# Side-chain swaps in an antibody Fv against a Pseudomonas DUF2513 protein

The target was a DUF2513 domain-containing protein from Pseudomonas.

Target sequence: MKRNWNYIKALLEQVEQANRKGILQEHALNVALGHDIHDPAKKEQATHALQLIVKEAFVESTVDASGVETLISLTWRGHDLLDDMRANVARYEFKHFH

Starting Fv, with each chain numbered sequentially: VH: QVQLQESGPGLVKPSETLSLTCTVSGFSSSWYAYHWVRQAPGKGLEWLGVITPTGKTYYNTPFTSRLTISVDTSKNQFSLKLSSVTAADTAVYYCARVEDKVLAHWGQGTLVTVSS VL: EIVLTQSPDFQSVTPKEKVTITCRASQSVGDNLHWYQQKPDQSPKLLIKHVSQSMSGIPSRFSGSGSGTDFTLTINSLEAEDAATYYCQQMDEPPPTFGQGTKLEIK

Computed backbone of the complex, before any changes:
């Protein structure tokens, strides 16, 4: 499955905006998907984006005893990626509605 | 409505690998943590492990060398493999889904008997 | 690992009586203490989450209380259908743990 740069950026932005307590991973996904939350293919793409940013350490996360994951903060690498995405929009092929 | 259903062989020979699948039906199943819990006949509930939506796994200490939990997100399924089984592994095995940080949804359970 | 100790292990109870089941944790679990009911040959059913929050469809005779290390499940007027085994569970600190269970039977 290809990286969906729109979801990657949306998820990183949600973590950037979070307070000290972070953001629940399910809430970040809900916000990133918005109206697409009922589209199975879009949900799979957003889930893949979340898995990539966690696996590649763009975010710091914690897992509680129930297995619920909280995205605490951007790592240095996460900040660098988000900064590059904001500076180089064409490189990441973002699709936006006007 | 979320529904979970365990499936797999009801009989496993000693020293072999117990393999179970939990199928999750309904919407939004791929974003949750899923647990395996077992119950030996006449005994209490024993927590086995959890898999997170990002694929991290955590196992109860007695099982760390024998237990594998994995997920197939494209099929809304996750599975349990327990290697080198003995009669002590005879139990009803449950899968469960977390909601509001608690095991709110349980499968009906499947009995696995370890016998020659 | 947090140990949950339930009391009693077993109780034979007359219908309409009040039943109290206690759960004591080896360290504080905050409000991450939950109660399950398990009838014979059935999966566990979540009754009460986060100490005192009753699940939808649970009869009002069931209530939970407590804090920290000491928790109570109360059945104010026992019905015959309440014959089951009851478990407390903590999910405050890994690994999740269950109490040993309390079996209620009807006299």
């Amino acid at each position: 499955m290809k990286r969906n740069w729109n979801y990657i950026k949306a998820l990183l932005e949600q973590v950037e905006q979070a307070n000290r307590k972070g953001i629940l991973q399910e809430h970040a996904l809900n916000v990133a998907l918005g109206h697409d939350i009922h589209d199975p293919a879009k949900k799979e793409q957003a889930t893949h984006a979340l898995q990539l940013i966690v696996k590649e350490a763009f975010v710091e996360s914690t897992v509680d005893a129930s297995g619920v994951e909280t995205l605490i903060s951007l790592t240095w690498r996460g900040h660098d990626l988000l900064d590059d995405m904001r500076a180089n929009v064409a490189r990441y092929e973002f699709k936006h509605f006007h | 409505q979320v529904q979970l259903q365990e499936s797999g062989p009801g009989l496993v020979k000693p020293s072999e690998t117990l393999s179970l699948t939990c199928t999750v039906s309904g919407f939004s199943s791929s974003w949750y943590a899923y647990h395996w819990v077992r119950q030996a006949p006449g005994k209490g509930l024993e927590w086995l492990g959890v898999i997170t939506p990002t694929g991290k796994t955590y196992y109860n200490t007695p099982f760390t060398s024998r237990l594998t939990i994995s997920v197939d997100t494209s099929k809304n399924q996750f599975s349990l493999k327990l290697s080198s089984v003995t009669a002590a592994d005879t139990a009803v095995y449950y899968c469960a889904r977390v909601e509001d940080k608690v095991l709110a949804h349980w499968g009906q359970g499947t009995l696995v008997t370890v016998s020659s | 690992e947090i140990v949950l100790t339930q009391s009693p292990d077993f109780q034979s109870v007359t219908p309409k009586e009040k039943v109290t089941i206690t759960c004591r944790a080896s360290q504080s679990v905050g409000d991450n203490l939950h109660w399950y009911q398990q009838k014979p040959d059935q999966s566990p059913k979540l009754l009460i989450k986060h100490v005192s929050q009753s699940m939808s469809g649970i009869p009002s005779r069931f209530s939970g209380s407590g804090s920290g290390t000491d928790f109570t499940l109360t059945i104010n007027s026992l019905e015959a259908e309440d014959a089951a085994t009851y478990y407390c569970q903590q999910m405050d600190e890994p690994p999740p743990t269950f109490g040993q269970g309390t079996k209620l039977e009807i006299k």

All structures and outcomes here were predicted computationally, and none was tested by experiment.

## Trial 1: light Pro94Arg

Light Pro94Arg was predicted to be advantageous and became the parent sequence. In CDR-L3, proline had rested against target Ala65 alone. Arginine kept that contact and hydrogen-bonded to the backbone of target Val63 and Asp64, while light Met91 also reached target Ala65. Engaging more of this stretch probably helped.

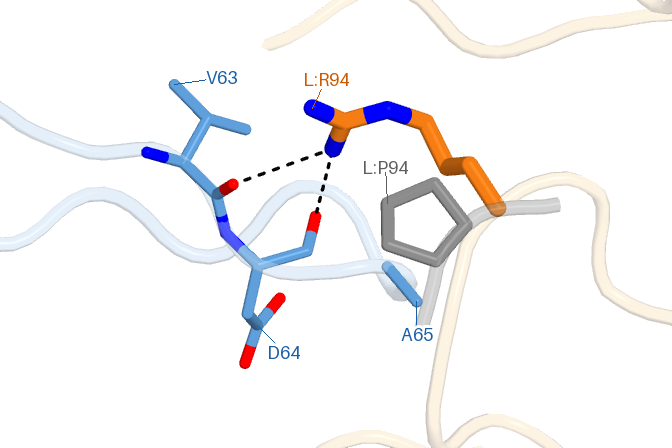
Light Pro94Arg, with the old side chain gray, the new one orange and target Val63, Asp64 and Ala65 blue. Only one of the repeated predictions is pictured each time, with dashes for its possible hydrogen bonds; the description keeps to bonds found in a majority of the models.

## Trial 2: heavy Thr54Gly

Heavy Thr54Gly scored below the parent sequence and was dropped. This CDR-H2 threonine had nestled against target Leu50, Val54 and Glu69 and hydrogen-bonded to the glutamate. Glycine only grazed that surface. With both a methyl and a hydroxyl, threonine seemed well matched to a patch that is part hydrophobic and part acidic.

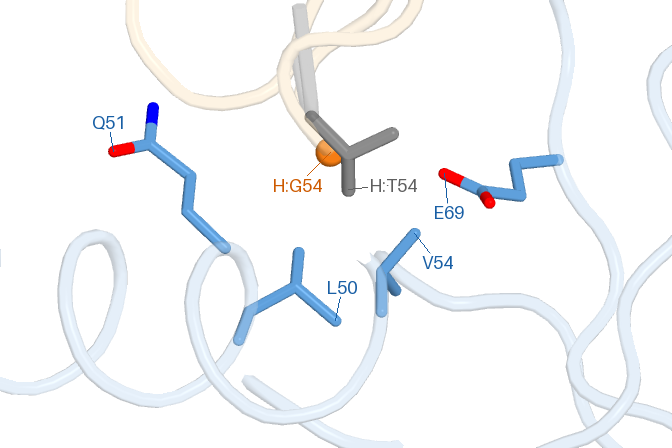
Heavy Thr54Gly beside target Leu50, Gln51, Val54 and Glu69.

## Trial 3: heavy Trp31Tyr

Heavy Trp31Tyr was predicted to be tolerated, without a gain, so tryptophan stayed. In CDR-H1 it had covered target Leu29, Asn30, Leu33, Ile37 and Lys43, with hydrogen bonds to Gln25 and Thr47. Tyrosine lay against target Glu26, Leu29 and Lys43 and hydrogen-bonded to Asn30. Reaching target Leu33 and Ile37 apparently mattered little.

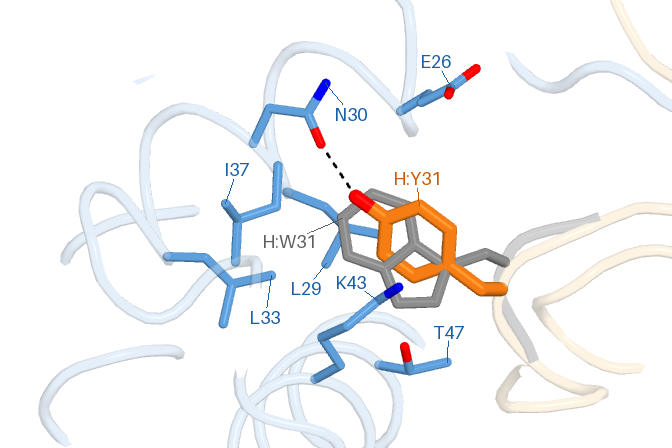
Heavy Trp31Tyr among target Glu26, Leu29, Asn30, Leu33, Ile37 and Lys43.

## Trial 4: heavy Trp31Leu, Pro53Val and Lys101Arg

Together, heavy Trp31Leu, Pro53Val and Lys101Arg scored about level with the parent sequence and were not kept. Leucine touched only target Lys43 and Thr47, while valine preserved proline's backbone hydrogen bond to target Gln51. In CDR-H3, arginine reproduced lysine's salt bridge to target Asp64 and its contact with Val68. A level total like this can conceal opposing effects.

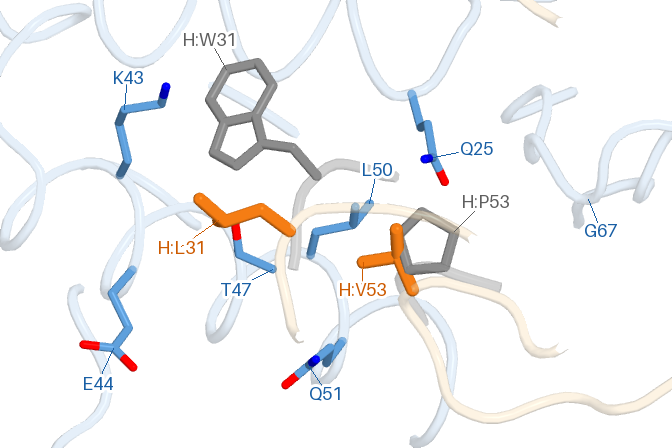
Heavy Trp31Leu and Pro53Val near target Gln25, Lys43, Thr47 and Gln51.

## Trial 5: heavy Pro53Val

On its own, heavy Pro53Val was expected to enhance affinity, and it joined the parent sequence. Like proline, this CDR-H2 valine leaned on target Gln25 and hydrogen-bonded through its backbone to Gln51. Nearby, heavy Thr54 gained contact with target Gln51, and heavy Thr52 lost target Val63. The loop may have settled better without proline's ring, though the contacts gave no clear cause. The other swaps in trial 4 had presumably offset this benefit.

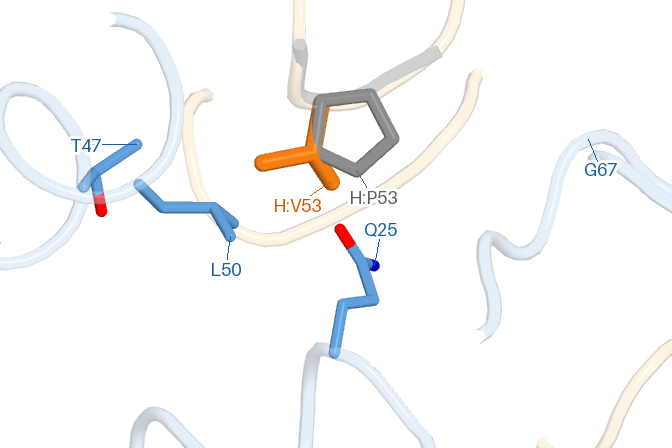
Heavy Pro53Val with target Gln25, Thr47, Leu50 and Gly67.

## Trial 6: heavy Ser30Asp, Tyr32Ala and Val98Tyr

Heavy Ser30Asp, Tyr32Ala and Val98Tyr were predicted to be severely damaging as a set and were discarded. The serine had only brushed target Thr47, the original tyrosine had made no lasting contact, and the CDR-H3 valine had sat against target Ser66. The variant could not be placed reliably on the target. Crowding at heavy position 98 was plausible, but so was lost support within CDR-H1.

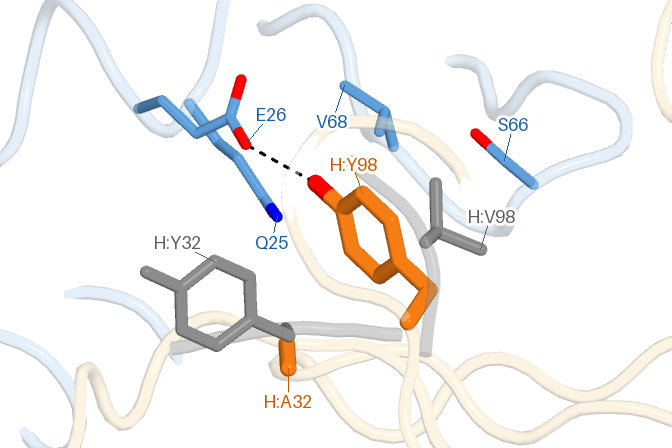
Heavy Val98Tyr and Tyr32Ala with target Gln25, Glu26, Ser66 and Val68.

## Trial 7: heavy Thr54Asn, Lys56Ile and Val98Trp

The combination of heavy Thr54Asn, Lys56Ile and Val98Trp scored far below the parent sequence, which stood. Again, no trustworthy binding geometry emerged. The swaps replaced the threonine bonded to target Glu69 and a CDR-H2 lysine that had salt-bridged that glutamate and hydrogen-bonded to target Ser61. As in trial 6, a bulky aromatic occupied heavy position 98, making it a suspect without isolating its effect.

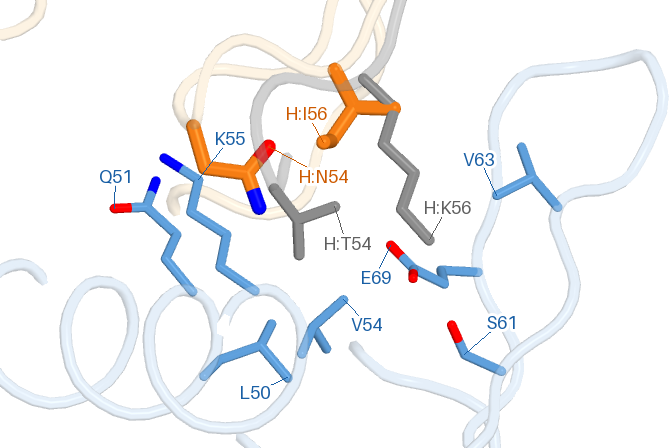
Heavy Thr54Asn and Lys56Ile, laid onto the parent's pose, near target Leu50, Val54, Ser61 and Glu69.

## Trial 8: heavy Trp31Gln, Lys56His and Lys101Met

Heavy Trp31Gln, Lys56His and Lys101Met were jointly expected to reduce affinity and were set aside. Of tryptophan's partners, glutamine retained only target Lys43. Histidine lost the bonds to target Ser61 and Glu69, and methionine left target Asp64 and Val68 for Leu24. Heavy Thr54 also slipped off target Leu50. Lost charge pairing was a reasonable explanation, although no single swap could be blamed.

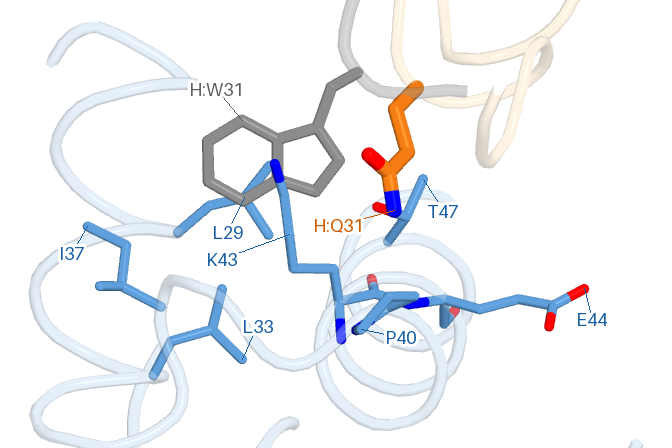
Heavy Trp31Gln facing target Leu29, Leu33, Ile37 and Lys43.

## Trial 9: heavy Ser30Asn and Trp31Gln, light Pro96Glu

Heavy Ser30Asn and Trp31Gln with light Pro96Glu were predicted to be tolerated, leaving the parent sequence unchanged. Heavy position 30 and light position 96 remained on the fringes of target Thr47 and Ala65, respectively. Glutamine touched and hydrogen-bonded to target Lys43. Since Trp31Gln was accommodated here, the lysine swaps became the likelier source of the loss in trial 8.

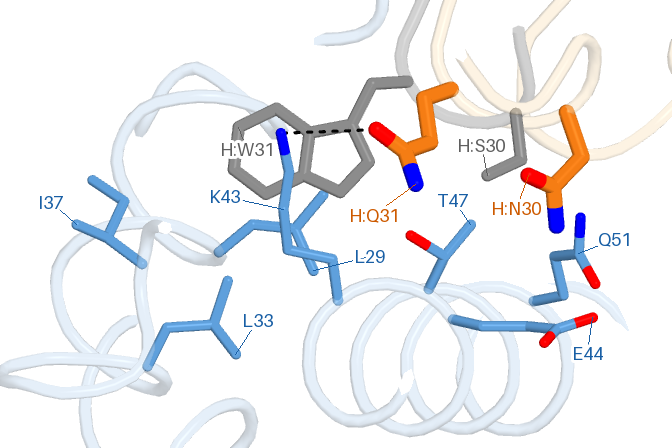
Heavy Trp31Gln and Ser30Asn near target Leu29, Lys43, Thr47 and Gln51.

## Trial 10: heavy Trp31His, Thr54Ala and Tyr58Trp

With heavy Trp31His, Thr54Ala and Tyr58Trp, the design scored far below the parent sequence and was rejected. Histidine still met target Leu29 and Lys43 and hydrogen-bonded to Thr47. The new CDR-H2 tryptophan lay on target Val63, as tyrosine had. Alanine gave up threonine's packing and its bond to target Glu69. That echoed trial 2, but the larger drop suggested that the other swaps contributed too.

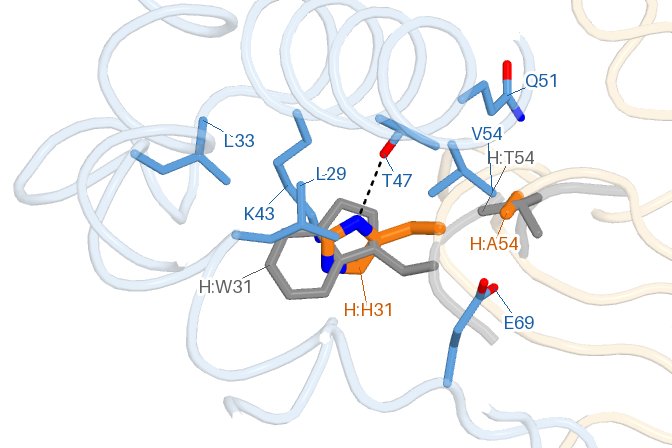
Heavy Trp31His and Thr54Ala with target Leu29, Lys43, Thr47, Gln51 and Glu69.

## Trial 11: heavy Thr52Leu, light Met91Ile and Pro96Ile

Combining heavy Thr52Leu with light Met91Ile and Pro96Ile was expected to reduce affinity sharply, so none was kept. Leucine added target Val63 to threonine's contact with Gly67, and both isoleucines kept their predecessors' partners. However, heavy Thr54 lost target Val54 and its hydrogen bond to Glu69, while heavy Lys56 lost its bond to target Ser61. The larger leucine may have displaced its CDR-H2 neighbours.

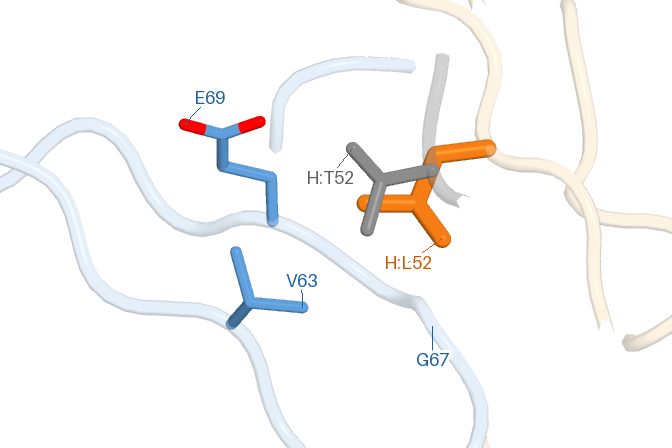
Heavy Thr52Leu beside target Val63, Gly67 and Glu69.

## Trial 12: heavy Tyr58Phe

Heavy Tyr58Phe scored about the same as the parent sequence and was not adopted. Both rings rested on target Val63. Phenylalanine lacks only the hydroxyl, so that group probably added little against this nonpolar partner.

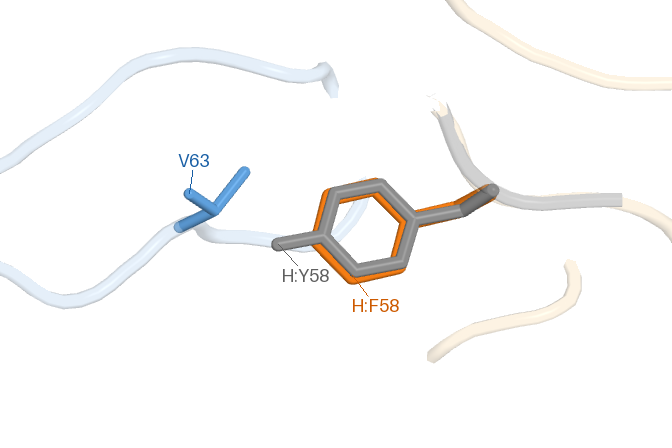
Heavy Tyr58Phe next to target Val63.

## Trial 13: light Arg94Phe

Light Arg94Phe was predicted to be tolerated, and arginine stayed. Phenylalanine exchanged the hydrogen bonds to the target backbone for packing across target Val63, Asp64 and Ala65. Light Pro96 gained contact with target Ala65 as light Met91 lost it. The benefit in trial 1 therefore seemed to come from covering this stretch, or from removing proline, with no need for a positive charge.

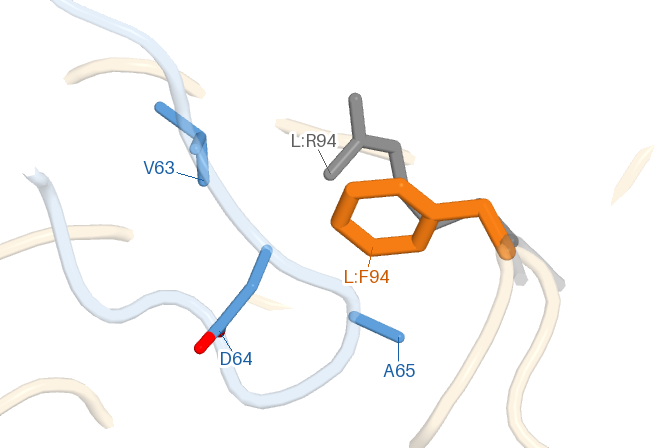
Light Arg94Phe along target Val63, Asp64 and Ala65.

## Trial 14: heavy Trp31Asp

Predicted affinity was about unchanged by heavy Trp31Asp, which was not carried forward. Aspartate abandoned the hydrophobic patch of target Leu29, Leu33 and Ile37, forming a salt bridge with Lys43 and a hydrogen bond to Thr47. Either these polar contacts compensated, or tryptophan's broad footprint had been worth less than it looked.

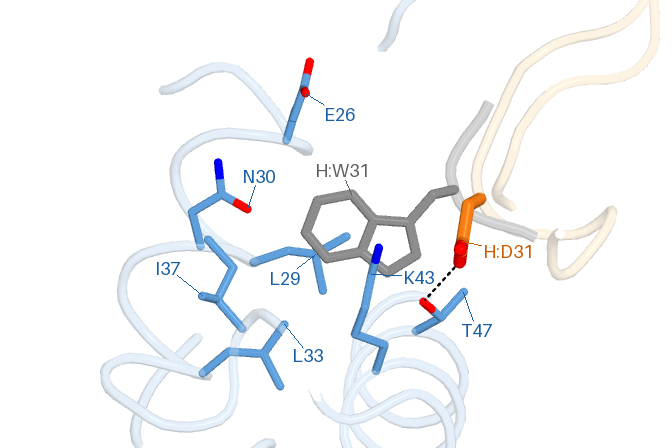
Heavy Trp31Asp among target Leu29, Leu33, Ile37, Lys43 and Thr47.

## Trial 15: heavy Lys56Gln

Heavy Lys56Gln was predicted to be damaging, so lysine remained. Glutamine could still hydrogen-bond to target Glu69, but the salt bridge and the bond to target Ser61 disappeared. This single swap suggested that a neutral donor could not replace lysine's charge and reach here, consistent with trials 7 and 8.

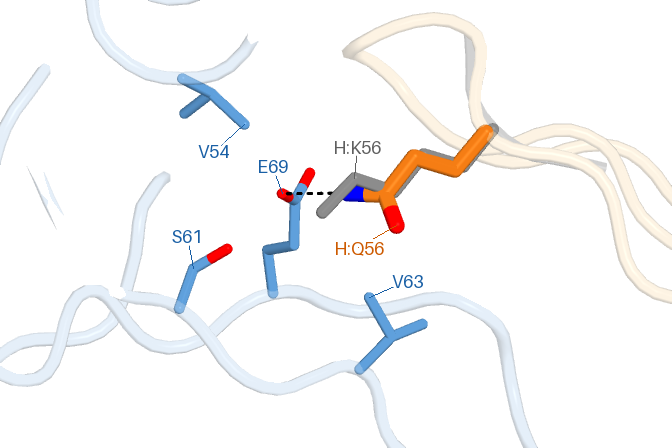
Heavy Lys56Gln near target Val54, Ser61, Val63 and Glu69.

## Trial 16: heavy Tyr32Glu and Val53Trp, light Met91Glu

Heavy Tyr32Glu and Val53Trp plus light Met91Glu scored far below the parent sequence and were dropped. Heavy position 32, previously without a stable partner, now held an acid near target Glu26. Light position 91 traded packing on target Ala65 and Ser66 for an acid near Asp64. Tryptophan kept valine's contacts and added target Thr47. Charge repulsion was the simplest inference, though the added bulk could not be excluded.

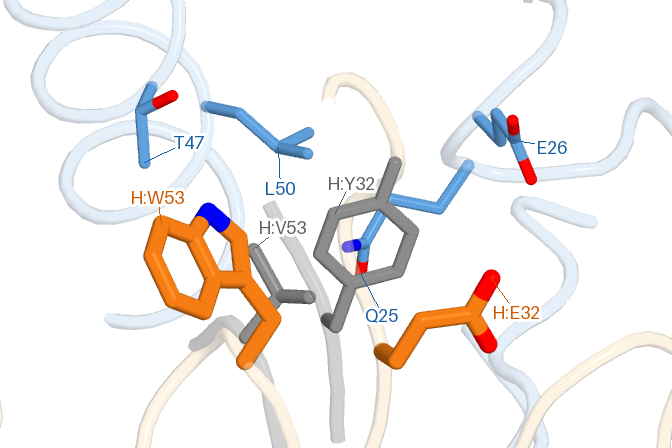
Heavy Val53Trp and Tyr32Glu with target Gln25, Glu26, Thr47 and Leu50.

## Trial 17: heavy Ser28Leu, Ser29Val and Gly55Leu

Heavy Ser28Leu, Ser29Val and Gly55Leu together scored above the parent sequence and were all carried forward. None of the old residues had touched the target consistently. In CDR-H1, heavy Leu28 now lay against target Pro40, Lys43 and Glu44, and heavy Ser30 gained a hydrogen bond to that glutamate. Heavy Val29 made no persistent contact. In CDR-H2, heavy Leu55 took over the contact with target Gln51 from heavy Thr54.

Leucine can pack on proline rings and on the carbon stems of polar side chains, so a wider interface probably helped. The individual contributions were not separated.

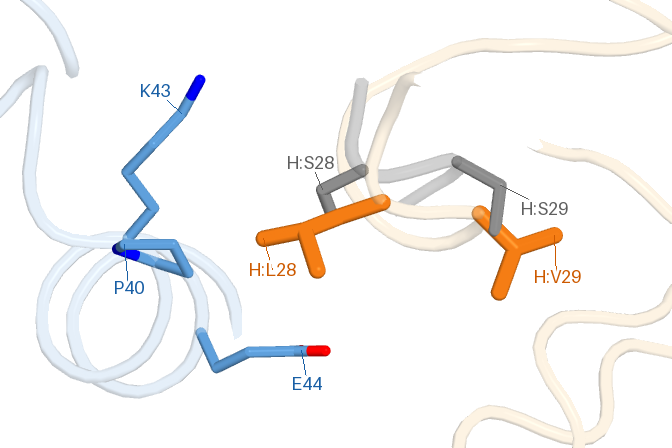
Heavy Ser28Leu and Ser29Val near target Pro40, Lys43 and Glu44.

## Trial 18: heavy Lys101Val

Heavy Lys101Val was predicted to be tolerated but offered no advantage, and lysine was retained. Valine preserved the contact with target Val68 while losing the salt bridge to Asp64. Unlike the pairing at heavy Lys56, this bridge appeared dispensable.

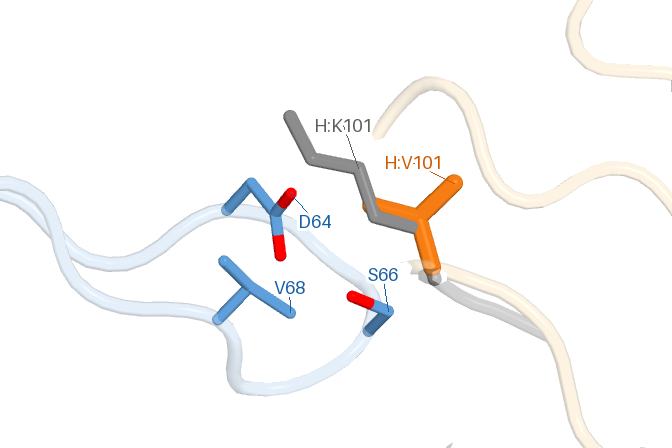
Heavy Lys101Val beside target Asp64, Ser66 and Val68.

## The best design and what the predictions favored

The best design carried light Pro94Arg and heavy Ser28Leu, Ser29Val, Pro53Val and Gly55Leu. It scored far above the starting Fv, with a confidently predicted interface.

Final Fv: VH: QVQLQESGPGLVKPSETLSLTCTVSGFLVSWYAYHWVRQAPGKGLEWLGVITVTLKTYYNTPFTSRLTISVDTSKNQFSLKLSSVTAADTAVYYCARVEDKVLAHWGQGTLVTVSS VL: EIVLTQSPDFQSVTPKEKVTITCRASQSVGDNLHWYQQKPDQSPKLLIKHVSQSMSGIPSRFSGSGSGTDFTLTINSLEAEDAATYYCQQMDERPPTFGQGTKLEIK

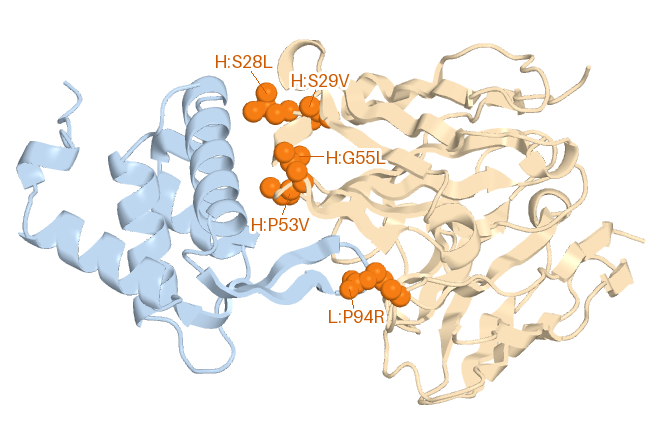
The whole final complex, with the target pale blue, the binder pale orange and side chains that differ from the start as orange spheres.

The predictions most clearly favored a well-fitted CDR-H2: threonine at heavy 54 to combine packing with a hydrogen bond to target Glu69, and lysine at heavy 56 to pair with the same acid. Valine was preferred to proline at heavy 53, and either tyrosine or phenylalanine served at heavy 58.

At light 94, they favored a large side chain, arginine or phenylalanine, spanning target Val63 to Ala65. Beside it, light Met91, heavy Val98 and the never-varied heavy His35 surrounded target Ser66. Hydrophobic residues at heavy 28, 29 and 55 were favored as a group, while heavy 31 and 101 accepted quite different chemistries.

The predictions argued against stripping the side chain from heavy 54 or neutralizing heavy 56. On the weaker evidence of combined swaps, they also disfavored extra bulk at heavy 52 or 98 and acids facing target Glu26 or Asp64.